Fitting a nanobody to a Leptospira ketosteroid isomerase-related protein

How does a binder cover an oily patch while accommodating the charges beside it? This site on a ketosteroid isomerase-related protein from Leptospira poses that problem. Its leucines and phenylalanines offer nonpolar packing, while nearby lysine, arginine and glutamate side chains need either water or a polar partner.

Target sequence: MKSATEITKEFYEAFQKKDATKMGTLYSDSVIFNDPVFTNLNATEVRGMWQMLISRGKDLELKFGEIQSEGDTGKVTWEAYYTFSKTGKKVHNVIQAELVCKDGKIVKHTDQFGFYRWSRQALGLPGLLFGFLPFLKNKIRTEARKGLDLYLKRQK

Starting nanobody: QVQLVESGGGLVQAGGSLRLSCTASGRTSRLDFTAWFRQAPGKERDRVSAITRDGKKTWYHDSVKGRFTISRDNAKNTVYLQMNSLKPEDTAVYYCAAATLETIIEIVAKSYWGQGTQVTVSS

The predicted pose of the binder on its target:
Amino acid sequence: MKSATEITKEFYEAFQKKDATKMGTLYSDSVIFNDPVFTNLNATEVRGMWQMLISRGKDLELKFGEIQSEGDTGKVTWEAYYTFSKTGKKVHNVIQAELVCKDGKIVKHTDQFGFYRWSRQALGLPGLLFGFLPFLKNKIRTEARKGLDLYLKRQK
Amino acid sequence: QVQLVESGGGLVQAGGSLRLSCTASGRTSRLDFTAWFRQAPGKERDRVSAITRDGKKTWYHDSVKGRFTISRDNAKNTVYLQMNSLKPEDTAVYYCAAATLETIIEIVAKSYWGQGTQVTVSS
């Protein structure tokens, strides 16, 4: 069985190569994913989310740091540099990831990043003006989920 | 395509009250948030209060909590700021701003501003 360190390394190496298929194979079919924008995604949804983000982020550059393990959990800080597709805004996001592994697969994946910092970069002036409000975060979550659901529907 | 017009500013003595109005026209059904900002002479524009489209959630800067109340009347497309117990430090131009967030393929966010209304609180 691959260790949590090995699984985490494979995941972010695949991400650097923009290999969404490889990333998806590292998830258990029972995985649950969360970050500040996408909440409670199941296996189909999280696999689709990475495909969507990679397909839209043609200029994506990713760096990741030293992977740390605590038992069955891999931890890493990673950074993404990309253009937010509709606005043309440049984004530099810094993400702390925790990947809980069981039987050689990721069963829980949690990303944390500064939501206001991200929203100011990605949304421009509206993010600067309203990004500090909890109800903007809730609206962003709703709109992001709509975008993912549309993407998944069109893949059929 | 959204216009915001503020009204209700003026001169008032310390301890007094004013009610500001922000009336929206145009394609207003998509305004997800409306907020009040203020800018005192020589200072940066600062946050005052905000309200959601349905009026159920509000936010207040600590400096105005308990004195200011934001509300809305959707039939009139108007957001109000009731300002009580006014202090000289509340003197500023008050601006209304609104934002939309919408997904067609990806998230699109837009913001709109009014022209401002002067509030002067004399000691």

Numbering runs sequentially along each chain and follows no antibody scheme. Every structure here is computed, and every effect on binding is a judgment drawn from the modelled interface rather than a measurement. Substitutions are always in the nanobody, and each variant is compared with the parent, the best design so far.

Problem: Lys110 in CDR3 only grazes target Pro126. What does p.Lys110Thr do?

Solution: It is predicted to be neutral, and the parent stays. Threonine grazes the same proline, suggesting that this position contributes little. Binder Glu106 loses its hydrogen bond to target Ser85, and binder Val108 its packing against target Lys86, without evident cost.

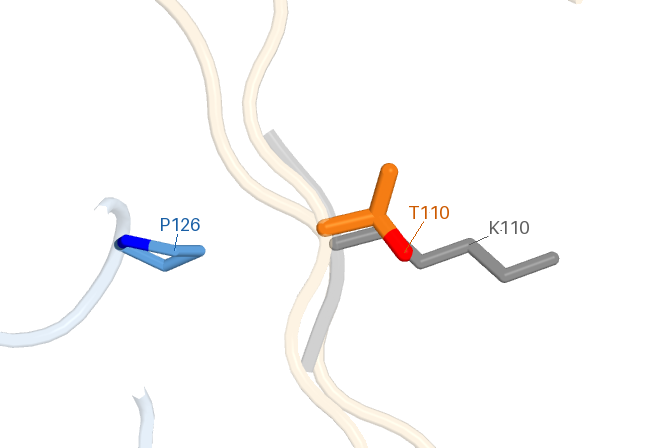
The p.Lys110Thr substitution near target Pro126, with the old side chain gray, the new one orange and target residues blue. Only one of the repeated predictions is pictured each time, with dashes for its possible hydrogen bonds; the text follows the consensus of the predictions, so the two can differ.

Problem: Ile107 in CDR3 rests against target Ile140, Glu143 and Ala144. How does p.Ile107Ser fare?

Solution: The substitution is predicted to be deleterious. No reliable bound arrangement emerges, so new contacts cannot be assigned. A small polar serine probably fails to cover the surface that isoleucine's branched hydrocarbon fills.

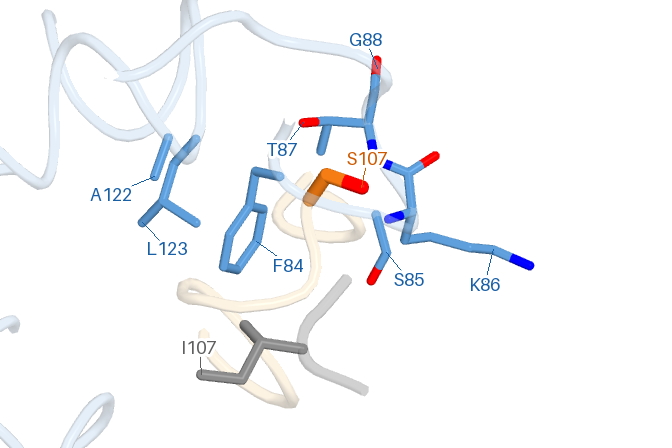
The p.Ile107Ser variant laid onto the parent's pose, with target residues including Phe84, Ser85, Lys86 and Leu123.

Problem: Phe33 in CDR1 contacts target Phe130, Phe135, Leu136 and Lys139. Trp59 in CDR2 covers target Phe132, Leu133 and Phe135, while Ile105 in CDR3 meets target Arg56 through packing and a backbone hydrogen bond. What follows from p.Phe33Ile + p.Trp59Ile + p.Ile105Gln?

Solution: Together they are predicted to be deleterious, and the nanobody's placement becomes uncertain. Removing two broad aromatic faces from the oily patch is a plausible cause, although the glutamine may also contribute.

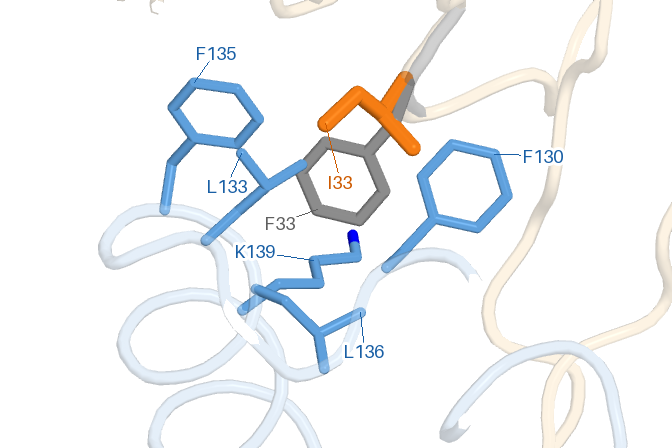
The p.Phe33Ile substitution laid onto the parent's pose, among target Phe130, Leu133, Phe135, Leu136 and Lys139.

Problem: Ser111 in CDR3 lies against target Pro126, with binder Phe33 on the oily patch and binder Ile105 at target Arg56. What about p.Phe33Leu + p.Ile105Ser + p.Ser111Arg?

Solution: This variant is predicted to be deleterious. Its geometry is too uncertain to read. Leucine may be a poor stand-in for a flat ring, or arginine too large and charged beside the proline, but the three effects cannot be separated.

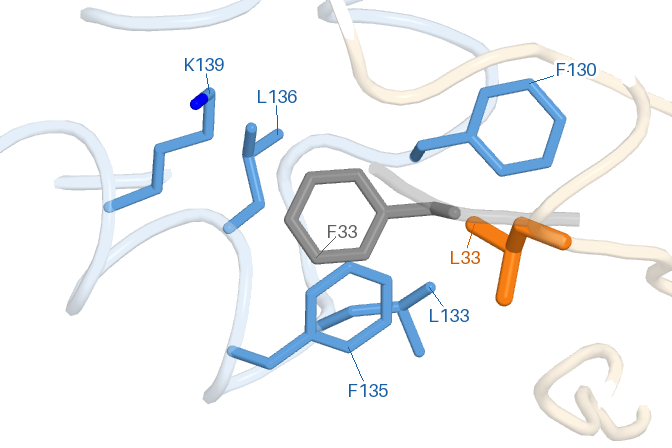
The p.Phe33Leu substitution with target Phe130, Leu133, Phe135, Leu136 and Lys139.

Problem: Thr58 in CDR2 brushes target Phe135, a ring that binder Phe33 and Trp59 both press against. What is the effect of p.Phe33Ala + p.Thr58Met + p.Trp59Asn?

Solution: The predicted effect is deleterious, with no dependable model of the complex. A methyl group and a small amide probably replace too little of the two aromatic surfaces.

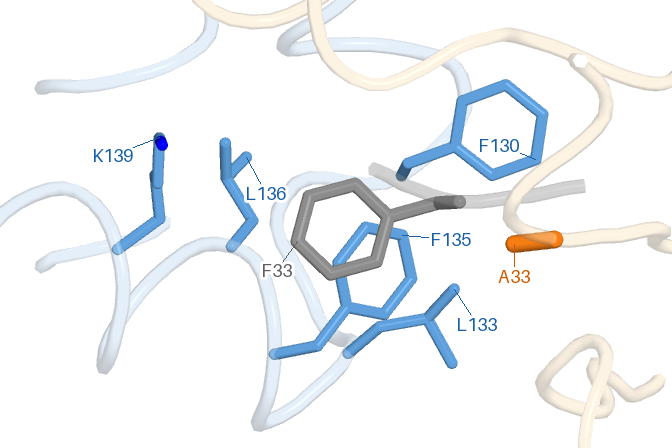
The p.Phe33Ala substitution with target Phe130, Leu133, Phe135, Leu136 and Lys139.

Problem: Asp32 in CDR1 forms a salt bridge with target Lys139, and Thr52 in CDR2 touches target Phe135. Thr103 in CDR3 engages target Glu143 through packing and hydrogen bonds. How does p.Asp32Ser + p.Thr52Tyr + p.Thr103Ser compare?

Solution: It is predicted to be deleterious. The nanobody shifts, its Ser32 has no steady partner, and its Ser103 scarcely reaches the glutamate. Binder Tyr52 still meets the phenylalanine and binder Ile104 gains packing, but framework Arg47 loses its hydrogen bond to target Tyr116. The lost polar pairings may outweigh the new packing.

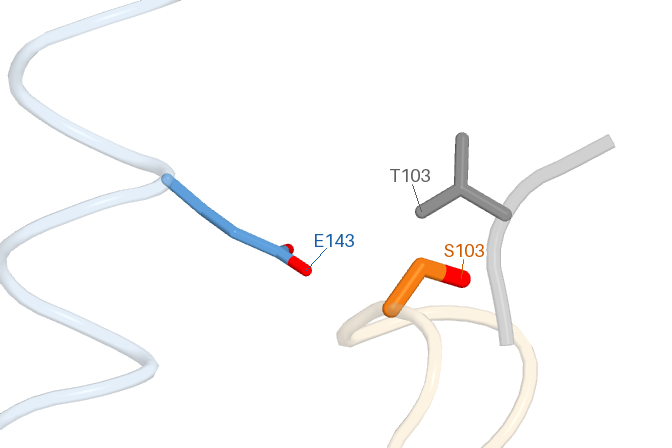
The p.Thr103Ser substitution beside target Glu143, with the parent laid onto the new pose.

Problem: Ile51 in CDR2 skims target Phe135, while binder Phe33 sits on the oily patch and binder Thr103 bonds to target Glu143. What does p.Phe33Tyr + p.Ile51Leu + p.Thr103Asp bring?

Solution: The combination is predicted to be deleterious. In a shifted pose, the tyrosine keeps target Phe130 and Phe135 but misses Leu136 and Lys139. Neither the new leucine nor the aspartate holds a steady contact, and binder Asp32 loses its salt bridge. A hydroxyl on an oily surface and an acid near glutamate could each be costly.

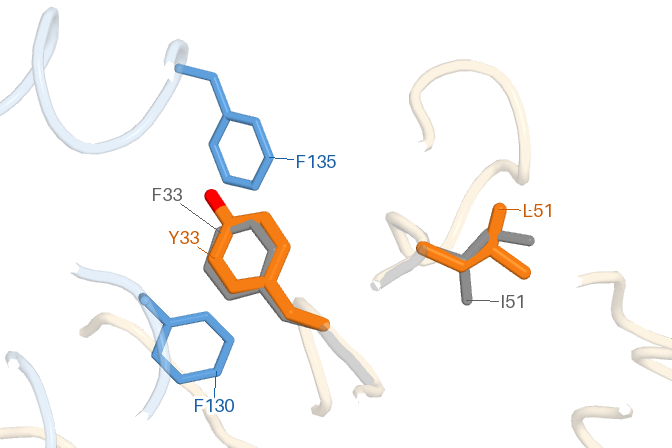
The p.Phe33Tyr + p.Ile51Leu substitutions near target Phe130 and Phe135, with the parent laid onto the new pose.

Problem: Binder Ser111 places a small polar side chain against target Pro126. What happens when p.Ser111Ala removes its hydroxyl?

Solution: The change is predicted to be beneficial, and this variant becomes the parent. Alanine contacts target Leu125 as well as Pro126, so a methyl group apparently suits this nonpolar spot. The gain comes even though binder Thr103 and Ile107 loosen their hold on target Glu143, and binder Glu106 loses its bond to target Ser85.

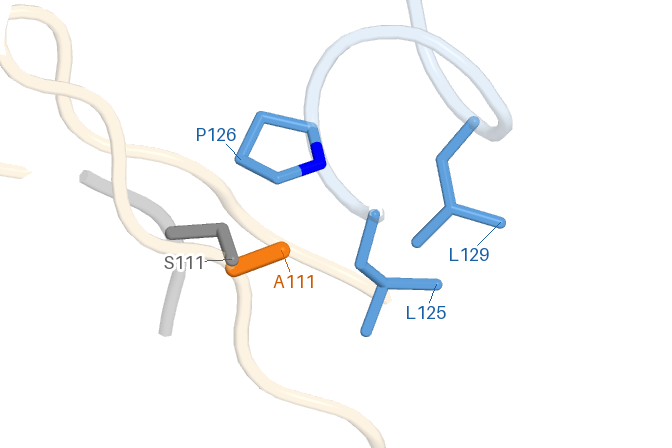
The p.Ser111Ala substitution with target Leu125, Pro126 and Leu129.

Problem: In this parent, Asp32 lightly touches target Lys139, and Trp59 lies on target Phe132 and Leu133. Where does p.Asp32Glu + p.Trp59Met lead?

Solution: The pair is predicted to be strongly deleterious, leaving no trustworthy pose. Because glutamate preserves the charge, suspicion falls on trading a rigid indole for flexible methionine, though the longer acid cannot be cleared.

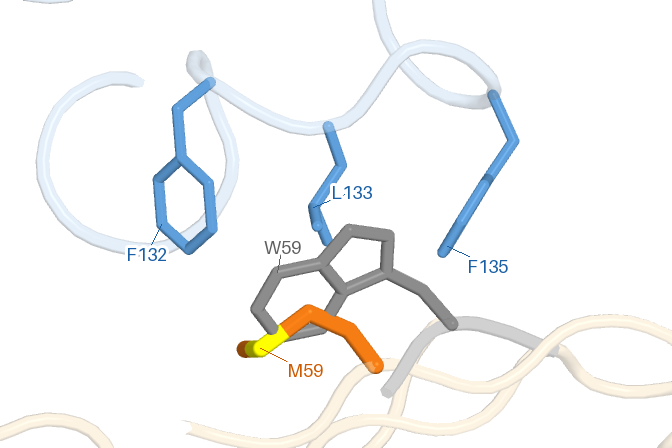
The p.Trp59Met substitution with target Phe132, Leu133 and Phe135.

Problem: Within CDR3, Leu101 contacts target Lys139 and Ile140, Ile105 grazes target Arg56, and Ala109 sits against target Leu123 and Pro126. What comes of p.Leu101Lys + p.Ile105Ala + p.Ala109Ile?

Solution: A strongly deleterious effect is predicted, and the contacts cannot be placed reliably. The new lysine may repel target Lys139, and isoleucine may crowd a space that fits alanine.

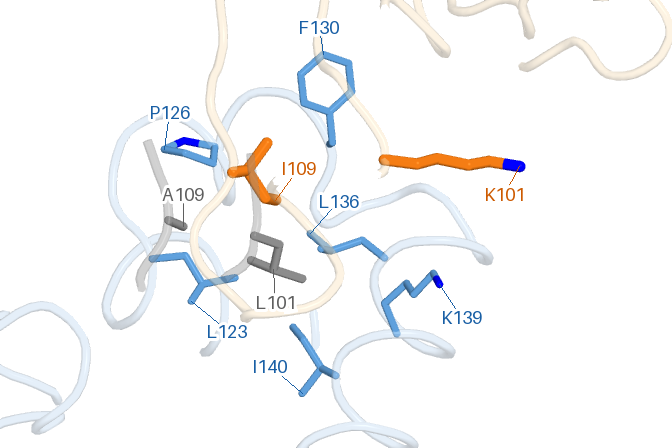
The p.Leu101Lys + p.Ala109Ile substitutions with target Leu123, Pro126, Phe130, Leu136, Lys139 and Ile140.

Problem: Along CDR3, Thr103 packs and hydrogen bonds with target Glu143, Ile104 has no steady partner, and Ile105 just reaches target Arg56. How does p.Thr103Gly + p.Ile104Gly + p.Ile105His fare?

Solution: This set is predicted to be beneficial and is carried forward. Histidine lies against the arginine, with both side-chain and backbone hydrogen bonds, while the backbone of binder Gly103 bonds to the glutamate. Binder Leu101 gains packing with target Leu136, and binder Ile107 with target Glu143 and Ala144. Glycine allows backbone angles that branched residues resist, so the loop may settle more comfortably, but the result belongs to the set.

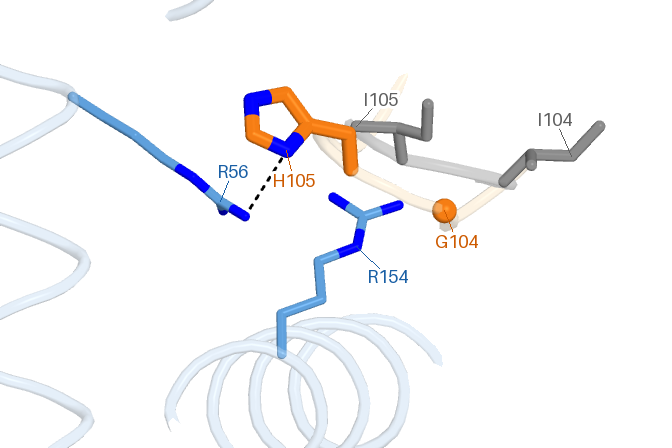
The p.Ile104Gly + p.Ile105His substitutions with target Arg56 and Arg154.

Problem: Lys57 in CDR2 leans on target Phe135, and binder Leu101 now contacts target Leu136, Lys139, Ile140 and Glu143. What does p.Lys57Gly + p.Leu101Val do?

Solution: It is predicted to be beneficial and becomes the parent. Glycine hardly meets the phenylalanine, and valine retains only the target lysine. Binder Asp32 gains packing against that lysine, while binder Ala50 loses target Leu133. These mostly reduced contacts do not explain the gain.

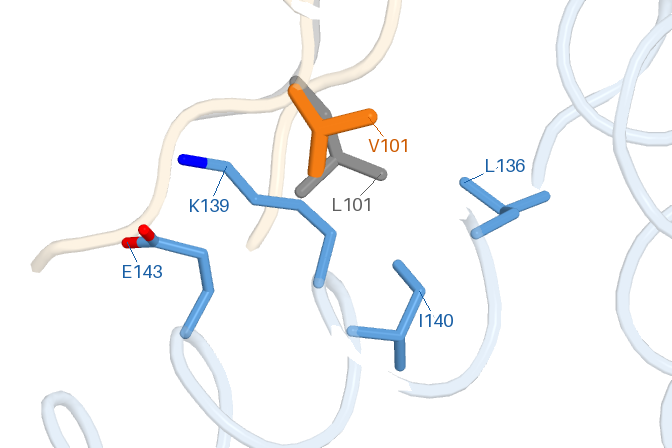
The p.Leu101Val substitution with target Leu136, Lys139, Ile140 and Glu143.

Problem: Binder Thr58 skims target Phe135. In CDR3, Ala99 rests on target Phe130, and Glu106 hydrogen bonds to target Ser85 while lying against target Lys86. What is expected of p.Thr58Lys + p.Ala99Lys + p.Glu106Asp?

Solution: The variant is predicted to be strongly deleterious. Binder Lys58 stays peripheral, but binder Lys99 sits among target Pro126, Phe130 and Leu136, where its charge probably finds little compensation for lost water. The shorter aspartate keeps the packing without the serine bond. Binder Arg47 and Gly103 also lose their hydrogen bonds, so several penalties may combine.

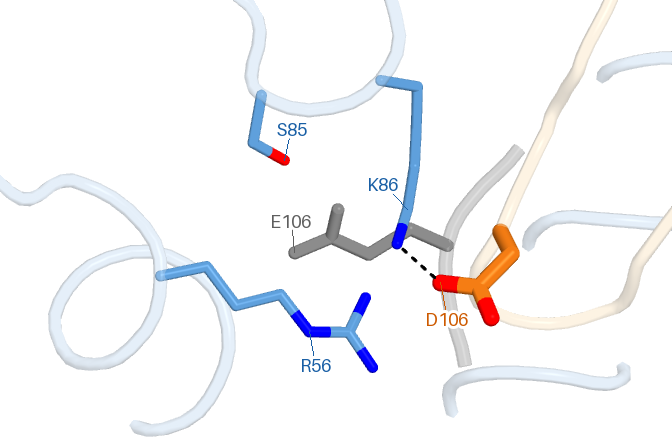
The p.Glu106Asp substitution with target Arg56, Ser85 and Lys86.

Problem: Binder Gly104 makes only glancing contact with target Glu143, Gly147 and Leu150. What if p.Gly104Ile restores the original residue?

Solution: The reversal is predicted to be deleterious. Isoleucine merely brushes target Gly147 and Leu150, so the contacts reveal little. This isolated change supports a role for glycine itself, perhaps through the loop shape it permits.

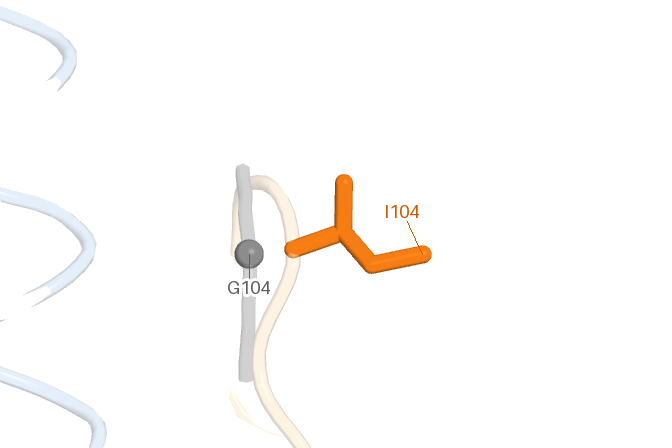
The p.Gly104Ile substitution, with no target residue close enough to be drawn.

Problem: Binder Val101 lies against target Lys139. How does p.Val101Glu compare?

Solution: Glutamate is predicted to be deleterious here. It keeps the packing and adds a salt bridge to the lysine, but binder Asp32 loses its packing there. Binder Gly103 and His105 lose backbone hydrogen bonds, and binder Glu106 approaches the like charge of target Glu143. The new ion pair seems to cost more across the loop than it earns.

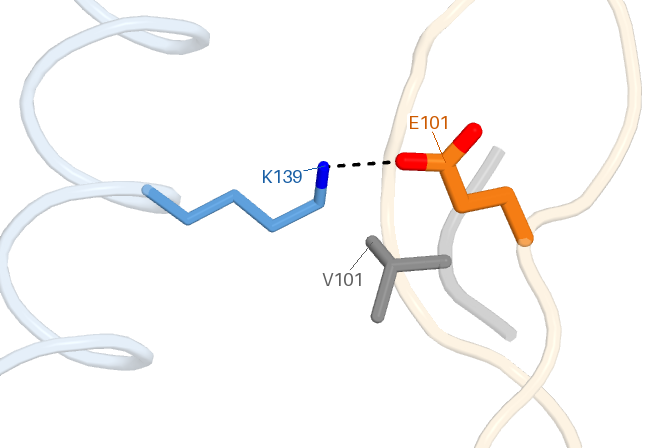
The p.Val101Glu substitution beside target Lys139, with the parent laid onto the new pose.

Problem: Binder Thr58 grazes target Phe135, and Ala98 in CDR3 grazes target Phe130. What follows from p.Thr58Phe + p.Ala98Val?

Solution: The pair is predicted to be neutral and is not kept. Both larger side chains remain at the margin of the same rings. Extra hydrophobic bulk presumably offers little unless it reaches the target.

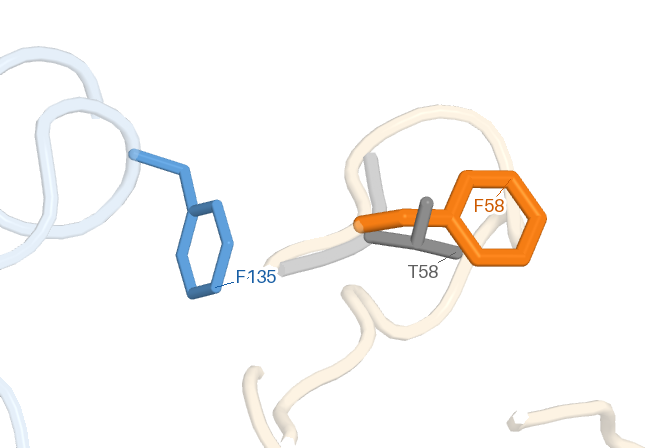
The p.Thr58Phe substitution near target Phe135.

Problem: Binder Trp59 spans target Phe132, Leu133 and Phe135, while binder Gly104 skims target Glu143, Gly147 and Leu150. What does p.Trp59Asn + p.Gly104Ser produce?

Solution: The result is predicted to be strongly deleterious. Asparagine retains target Leu133 and Phe135 but loses Phe132, and serine only brushes target Leu150. Binder Arg47 loses its bond to target Tyr116, although binder Ile107 gains target Phe84. Reduced aromatic cover and reduced loop freedom may both matter.

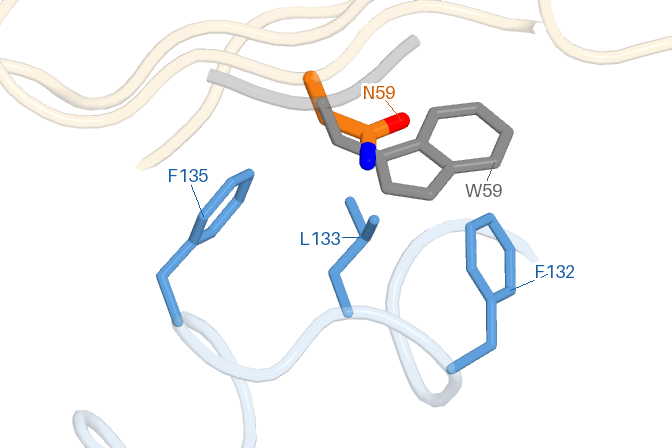
The p.Trp59Asn substitution with target Phe132, Leu133 and Phe135.

Problem: Binder Ile107 fits against the helix bearing target Ile140, Glu143 and Ala144. What is the effect of p.Ile107Phe?

Solution: It is predicted to be deleterious. Phenylalanine keeps target Ile140 and Glu143, reaches target Phe84 and makes a backbone hydrogen bond to target Ser85, but gives up target Ala144. Since serine is also disfavored, this position appears to need a particular size and shape as well as nonpolar character.

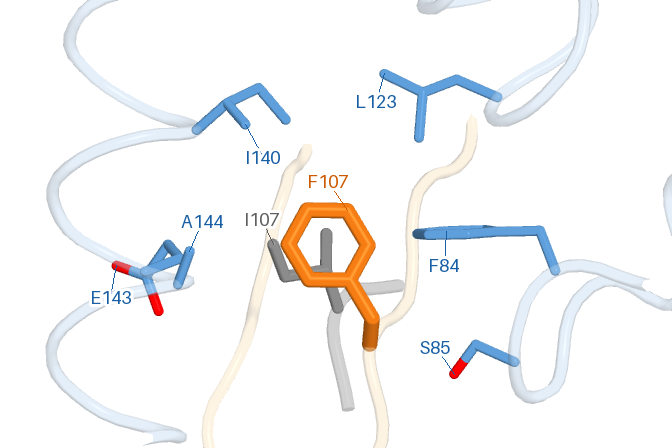
The p.Ile107Phe substitution with target Phe84, Ser85, Leu123, Ile140, Glu143 and Ala144.

The best design overall carries p.Lys57Gly + p.Leu101Val + p.Thr103Gly + p.Ile104Gly + p.Ile105His + p.Ser111Ala. Its interface is modelled with confidence and is predicted to be far better than the starting one.

Final nanobody: QVQLVESGGGLVQAGGSLRLSCTASGRTSRLDFTAWFRQAPGKERDRVSAITRDGKGTWYHDSVKGRFTISRDNAKNTVYLQMNSLKPEDTAVYYCAAATVEGGHEIVAKAYWGQGTQVTVSS

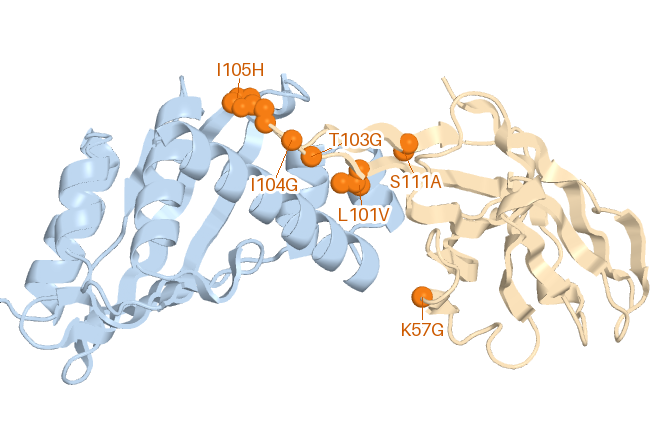
The whole final complex, with the target pale blue, the binder pale orange and side chains that differ from the start as orange spheres.

What, then, does this target want? The predictions favor broad aromatic cover from binder Phe33 and Trp59 over the oily patch around target Phe130, Phe132 and Phe135. Every variant replacing either fares worse, although neither is changed alone. Framework Phe37 and Trp113 extend that cover to target Leu129. Small nonpolar residues appear to suit binder positions 99, 109 and 111, with direct evidence for Ala111, and position 107 prefers isoleucine to serine or phenylalanine.

Around this core, the favored model pairs binder Asp32 with target Lys139, binder Arg47 with target Tyr116, binder His105 with target Arg56, and binder Glu106 with target Ser85. It has glycines at binder positions 103 and 104, the first offering its backbone to target Glu143. The predictions argue against shrinking the aromatics, adding charge at binder positions 99 or 101, and restoring bulk at 104. A new salt bridge or a larger ring is not enough to win their favor when it displaces contacts that the loop already makes.